# Nanobody mutations against an ImmA/IrrE family metallo-endopeptidase

Target, from Weissella viridescens: MTGTSLGQLRKYLEYLAHESGIDVVYSYDMGPNTTDFVMPKLKTIILNMHYQTPVSLAFRLAHEISHLLYGDYSSQQLYHFSPLCVTSEERAAHVGAIHLIAKYVYQEVPKEYRNYFEFMDILGLPSSFENMVIEELMEL

Starting nanobody: QVQLQESGGGLVQPGGSLRLSCAASGTTIDGNVMGWYRQAPGKERELVASIILFDSTYYAESVEGRFTISRDNVKNTLYLQMNSLKPEDTAMYYCRDRFTGSWGQGTQVTVSS

Predicted complex (target, then binder):
């Protein structure tokens, strides 16, 4: 059941990307230590299907969409996914990703029924995300 | 193209039961966030029951213990079992796919002596 739910979430995020003019490419040609990235000028997301990370593919996709929807393009040709990065840009991309997913899952659900622990668990989010997730689920 | 077709509504006496169905095409309901909503005359549409992420369920307080949401992934159909119906449950019932935000056409439930 969990894998099916993540698959449907990924399909929803692909739909959002398409509606926003964003191309999503699934690459099998990169090594396990190369992160996902986005090319802002091309509005293209590259997801490394060999990337070794506990973070779910759905969350990684939402993160890169968030870069393109909410990011600053002024000097950057590439954005790289980093589950450990706490820069203001990476933090904003994580917040944006949580927002996109939480809106899909919980927007019409009363906040006392929004389960942050379950949310983090299925998406593969490390414990350092806890406060960020709690804040976003409460503020829908 | 996603299409949702509700059925199973009707006229029933207080205390009776109905089972609503929502047949989906153009999408799979397995693992999807789906919900039943209702709208009584002169009131806003409200969420009655939902299957949320990870197959957790939500029920509005007014129906908890009386209504049960479920799905049949083989038939690609969402259900709402409504027991112990009250006149206050009278409404048009809609199913909704959160993926596209699509609504069905609705099915009328009327609880009256």
């Amino acid at each position: 059941m969990t894998g099916t739910s993540l698959g449907q979430l990924r399909k929803y995020l692909e739909y959002l990307a398409h509606e926003s003019g964003i191309d999503v490419v699934y690459s099998y040609d990169m090594g396990p230590n190369t992160t996902d990235f986005v090319m802002p000028k091309l509005k293209t997301i590259i997801l490394n299907m060999h990337y070794q990370t506990p973070v779910s593919l759905a969350f990684r996709l939402a993160h890169e969409i968030s870069h393109l929807l909410y990011g600053d393009y002024s000097s950057q040709q590439l954005y790289h996914f980093s589950p450990l990065c706490v820069t203001s840009e990476e933090r904003a991309a994580h917040v944006g990703a949580i927002h996109l997913i939480a809106k899909y899952v919980y927007q019409e659900v009363p906040k006392e029924y929004r389960n942050y622990f379950e949310f983090m668990d299925i998406l593969g989010l490390p414990s350092s995300f806890e406060n960020m997730v709690i804040e976003e689920l409460m503020e829908l | 193209q996603v299409q949702l077709q509700e059925s199973g509504g009707g006229l029933v006496q207080p205390g009776g039961s109905l089972r609503l169905s929502c047949a989906a095409s153009g999408t799979t309901i397995d693992g999807n966030v789906m919900g039943w909503y209702r709208q009584a005359p002169g009131k806003e549409r409200e969420l009655v029951a939902s299957i949320i992420l990870f197959d957790s369920t939500y029920y509005a307080e007014s129906v908890e213990g009386r209504f049960t949401i479920s799905r049949d992934n083989v038939k690609n159909t969402l259900y709402l079992q409504m027991n112990s119906l009250k006149p206050e449950d009278t409404a048009m019932y809609y199913c909704r796919d959160r993926f596209t935000g699509s609504w069905g056409q609705g099915t009328q439930v009327t609880v009256s002596s």

The target site is mostly helical. It includes a stretch from Thr4 to Tyr12, a hydrophobic patch around Tyr104, Val105, Tyr106 and Ile122, and acidic Glu118, with Glu108 on an adjoining loop. The nanobody, numbered sequentially along its chain, meets it with all three CDRs and some framework.

All structures and binding effects here are computed and would need confirming by experiment. Each mutant is built on the baseline, the best design up to that point.

## Phenylalanine in place of Leu53, tyrosine in place of Asp55

With these CDR2 mutations, predicted binding is worse than for the starting baseline. Leu53 originally rests against target Val105, while Asp55 only grazes target Met1. The mutant has no reliable pose, so neither mutation can be singled out.

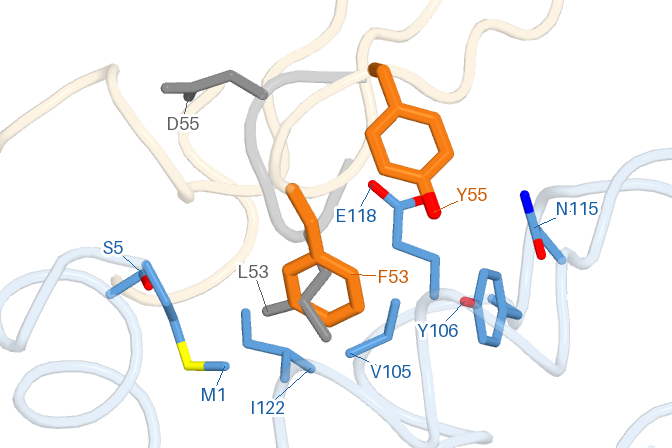
Phenylalanine at 53 and tyrosine at 55 near target Met1, Val105 and Glu118, with old side chains gray, new ones orange and target residues blue. Only one of the repeated predictions is pictured each time, with dashes for its possible hydrogen bonds; only those that persist from model to model count as bonds in the text.

## Leucine in place of Ile52

Judged against the baseline, leucine at this CDR2 position improves predicted binding and is carried forward. Both isomers contact target Tyr106. Binder Leu47 gains target Val109, and binder Arg98 trades a hydrogen bond to the target backbone at Lys103 for bonds at Val105 and Gln107. The different branching may let the interface settle more comfortably.

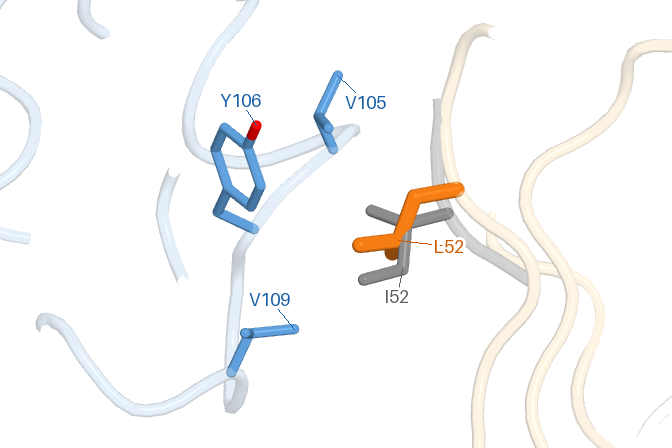
Leucine in place of Ile52, beside target Val105, Tyr106 and Val109.

## Phenylalanine in place of Leu53

Of the baseline and this single mutant, the baseline is the better predicted binder. Leucine contacts target Val105 and Ile122. Phenylalanine keeps these, reaches target Ser5, Leu6, Leu9 and Leu123, and hydrogen-bonds to Ser5 through its backbone. The wider contact does not explain the decline.

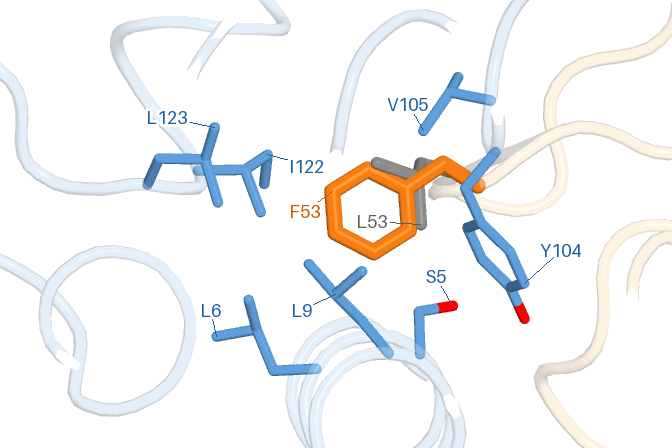
Phenylalanine in place of Leu53, among target Ser5, Leu9, Val105 and Ile122.

## Asparagine in place of Phe54

This CDR2 mutant is predicted to bind far worse than the baseline. Phe54 lies against target Thr2, Glu118 and Ile122, whereas asparagine yields no dependable pose. A small polar amide probably cannot replace the ring's broad nonpolar surface.

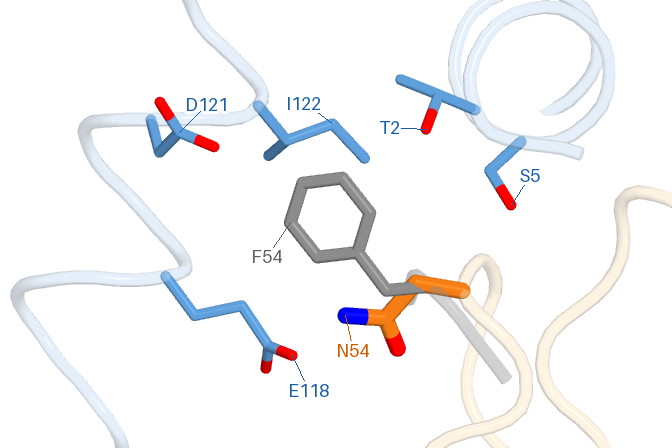
Asparagine in place of Phe54, overlaid on the baseline pose near target Thr2, Glu118 and Ile122.

## Proline in place of Gly31, phenylalanine in place of Leu53

Against the baseline, this pair greatly weakens predicted binding and leaves the pose uncertain. Gly31, in CDR1, skims target Thr4, Ser5 and Gln8, while Leu53 contacts target Val105 and Ile122. Phenylalanine alone costs less on this baseline, suggesting that proline adds harm, perhaps by restricting the loop's backbone.

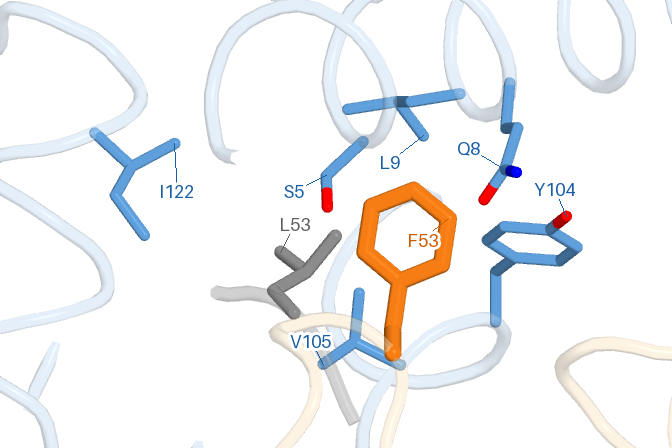
Phenylalanine in place of Leu53 in the double mutant, near target Ser5, Gln8 and Val105.

## Histidine in place of Asn32, tryptophan in place of Phe54

Between this mutant and the baseline, the prediction favors the mutant, and both mutations are kept. In CDR1, histidine gives up asparagine's hydrogen bond to target Tyr104 and only brushes it. Tryptophan leaves target Thr2, retains Glu118 and Ile122, and extends to Val105, Tyr106 and Phe119.

Binder Val33 gains a backbone hydrogen bond to target Tyr104, binder Leu53 shifts from target Ile122 to Leu9, and binder Ser56 loses its bond to target Glu118. The larger ring plausibly suits the hydrophobic patch, but neither mutation is tested alone.

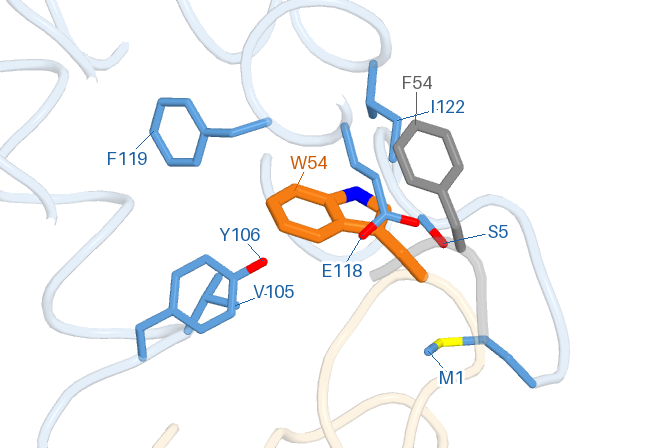
Tryptophan in place of Phe54, beside target Val105, Tyr106, Glu118, Phe119 and Ile122.

## Phenylalanine in place of Leu53, alongside His32 and Trp54

Here predicted binding is better than the baseline's, and Phe53 is adopted. Leucine touches target Leu9, Tyr104 and Val105. Phenylalanine spans target Ser5, Leu9, Val105 and Ile122, with a backbone hydrogen bond to Ser5. Binder Ser56 regains its bond to target Glu118, while binder Phe99 leaves target Tyr15.

The same mutation is unfavorable before His32 and Trp54 arrive. They may reposition the loop so that the ring fits, which makes a rejected mutation worth revisiting once its neighbors change.

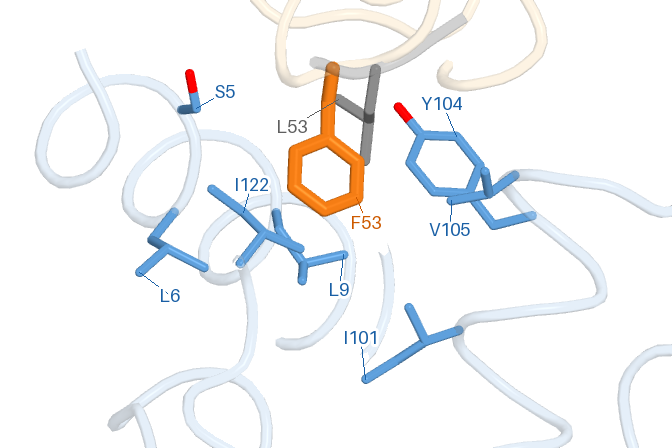
Phenylalanine in place of Leu53, near target Ser5, Leu9, Tyr104, Val105 and Ile122.

## Tryptophan in place of Phe53, lysine in place of Arg98

Relative to the baseline, these mutations sharply reduce predicted binding, and no convincing pose emerges. Phe53 sits between target Leu9, Val105 and Ile122. Arg98, in CDR3, hydrogen-bonds to target Gln107 and the Lys103 backbone and forms a salt bridge with Glu108. Tryptophan may be too bulky, or lysine may keep the charge without arginine's bonding geometry; the two cannot be separated.

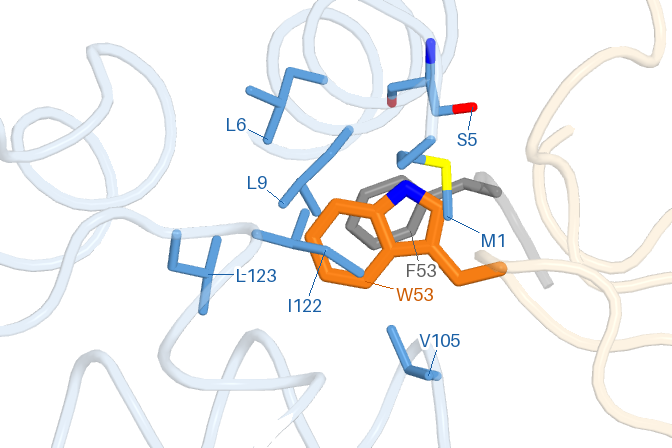
Tryptophan in place of Phe53, near target Leu6, Leu9, Val105 and Ile122.

## Asparagine in place of Arg98

Of the two designs, the baseline is the better predicted binder by far. Asparagine touches target Tyr104 and hydrogen-bonds to its backbone, but drops arginine's links to target Lys103, Gln107 and Glu108. Binder Tyr37 and Arg96 also lose their bonds to target Glu108, as does binder Ser56 to target Glu118. The short, neutral side chain seems to unsettle a wider polar network.

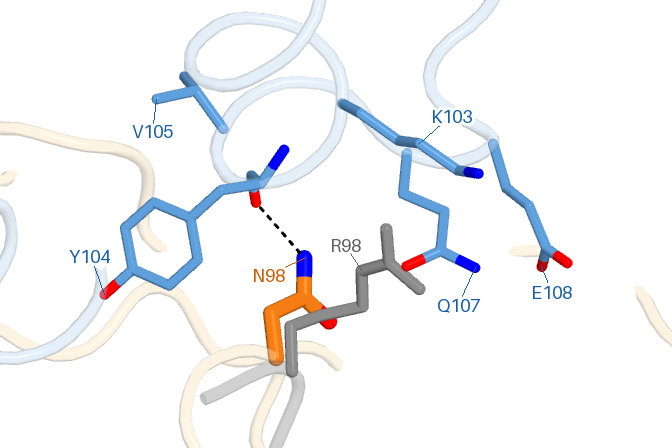
Asparagine in place of Arg98, near target Lys103, Tyr104, Gln107 and Glu108.

## Leucine in place of Arg98

Predicted binding for this mutant is far below the baseline's. Leucine preserves contact with target Tyr104 but makes none of arginine's hydrogen bonds, nor its salt bridge. Nonpolar contact alone appears insufficient beside the acidic loop.

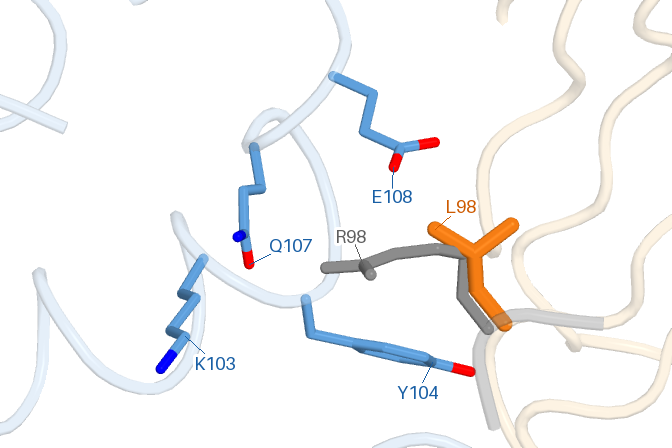
Leucine in place of Arg98, near target Tyr104, Gln107 and Glu108.

## Arginine in place of Phe53

Judged against the baseline, arginine here greatly diminishes predicted binding, with no trustworthy pose. Phenylalanine's partners include target Leu9, Val105 and Ile122, and burying a charge among them is probably costly.

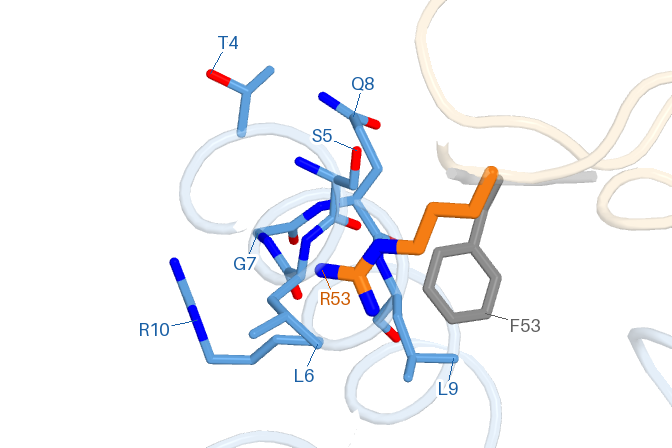
Arginine in place of Phe53, overlaid on the baseline pose near target Ser5, Leu6 and Leu9.

## Asparagine in place of Tyr59

Neither this mutant nor the baseline is clearly the better predicted binder, so Tyr59 stays. This CDR2 tyrosine only grazes target Tyr113, and asparagine makes no persistent contact. The position appears peripheral.

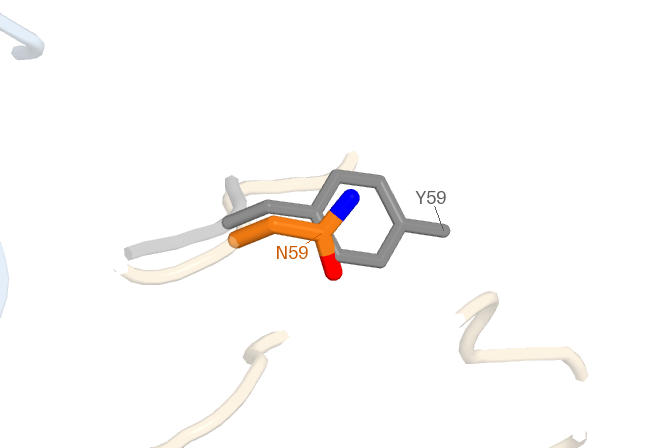
Asparagine in place of Tyr59, with no target residue close enough to draw.

## Leucine in place of Gly31, glutamine in place of Tyr58

This pair is predicted to bind far worse than the baseline and has no reliable pose. Gly31 lightly touches target Gln8 and Tyr104, while Tyr58, in CDR2, covers target Val109, Pro110 and Tyr113. Crowding at 31 or loss of the ring at 58 could be responsible.

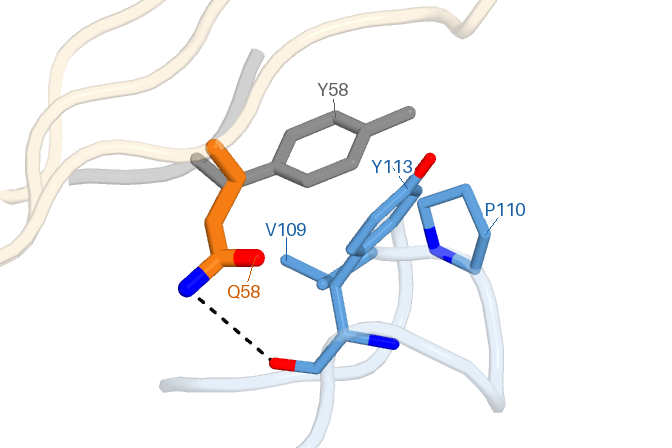
Glutamine in place of Tyr58, beside target Val109, Pro110 and Tyr113.

## Valine in place of Ile29

Compared with the baseline, this CDR1 mutation improves predicted binding and is retained. Neither side chain makes lasting contact with the target. Binder His32 gains a hydrogen bond to target Gln8, while binder Phe53 loses its backbone bond to target Ser5. The benefit is presumably indirect, perhaps through the loop's shape.

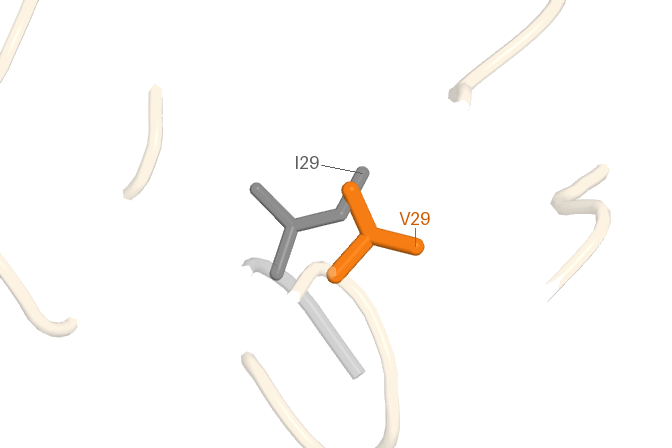
Valine in place of Ile29, with no target residue near enough to show.

## Leucine in place of Phe99

Between this CDR3 mutant and the baseline, the prediction strongly favors the baseline. Phe99 nestles against target Lys11, Tyr12 and Tyr104, whereas leucine leaves the pose unresolved. These partners probably need a broad aromatic face, which leucine lacks despite being hydrophobic.

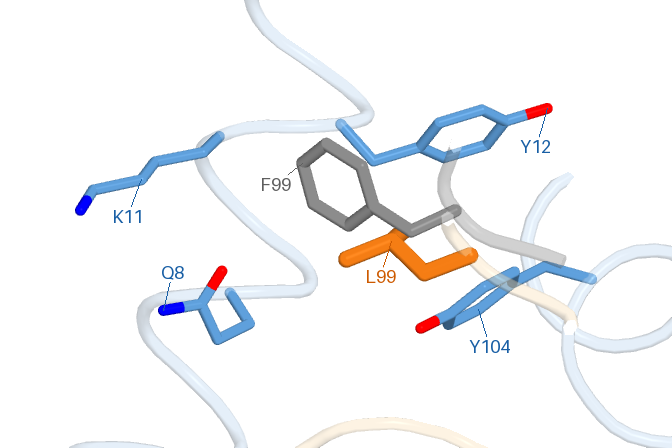
Leucine in place of Phe99, near target Lys11, Tyr12 and Tyr104.

## Leucine in place of Gly31

On its own, this mutation makes predicted binding far worse than the baseline's, with no dependable pose. Glycine only skims target Ser5, Gln8 and Tyr104, but may allow a close approach or backbone shape that neither leucine nor proline permits. Leucine could therefore account for the earlier paired result, leaving the effect of glutamine at 58 unknown.

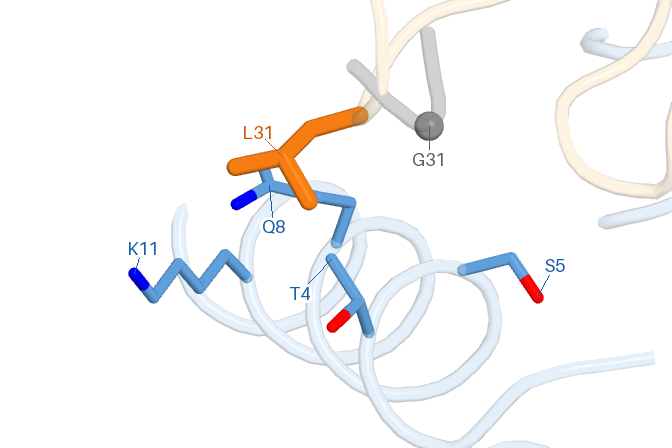
Leucine in place of Gly31, overlaid on the baseline pose near target Thr4, Ser5 and Gln8.

## The resulting design

The best design carries Val29, His32, Leu52, Phe53 and Trp54. It is predicted to bind far better than the starting nanobody, with a confidently modelled interface.

Final nanobody: QVQLQESGGGLVQPGGSLRLSCAASGTTVDGHVMGWYRQAPGKERELVASILFWDSTYYAESVEGRFTISRDNVKNTLYLQMNSLKPEDTAMYYCRDRFTGSWGQGTQVTVSS

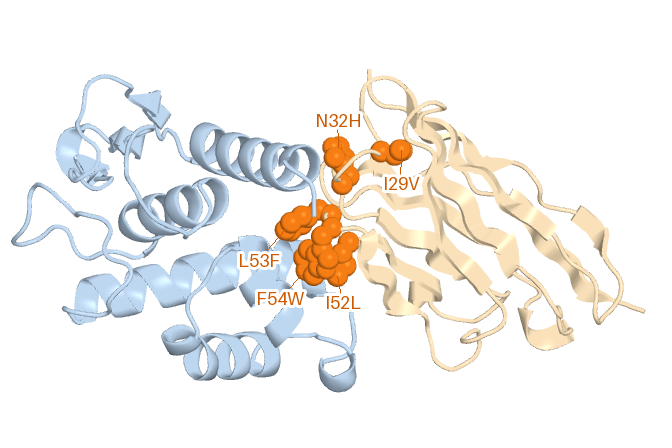
The final complex, with the target pale blue, the nanobody pale orange and the mutated side chains as orange spheres.

## What this target wants from a binder

The predictions favor hydrophobic CDR2 side chains over target Val105, Tyr106 and Ile122: leucine at 52, tryptophan at 54 and phenylalanine at 53, the last only in the presence of His32 and Trp54. They also favor arginine at 98, which joins binder Tyr37 and Arg96 around target Glu108, and phenylalanine at 99 against target Tyr12 and Tyr104.

In CDR1, they favor glycine at 31 and valine at 29. Binder Val33 and Tyr58 make contacts worth preserving, though neither is tested alone, while position 59 tolerates asparagine.

The predictions argue against arginine at 53, a small polar residue at 54, neutral replacements at 98, loss of the ring at 99, and bulk or rigidity at 31.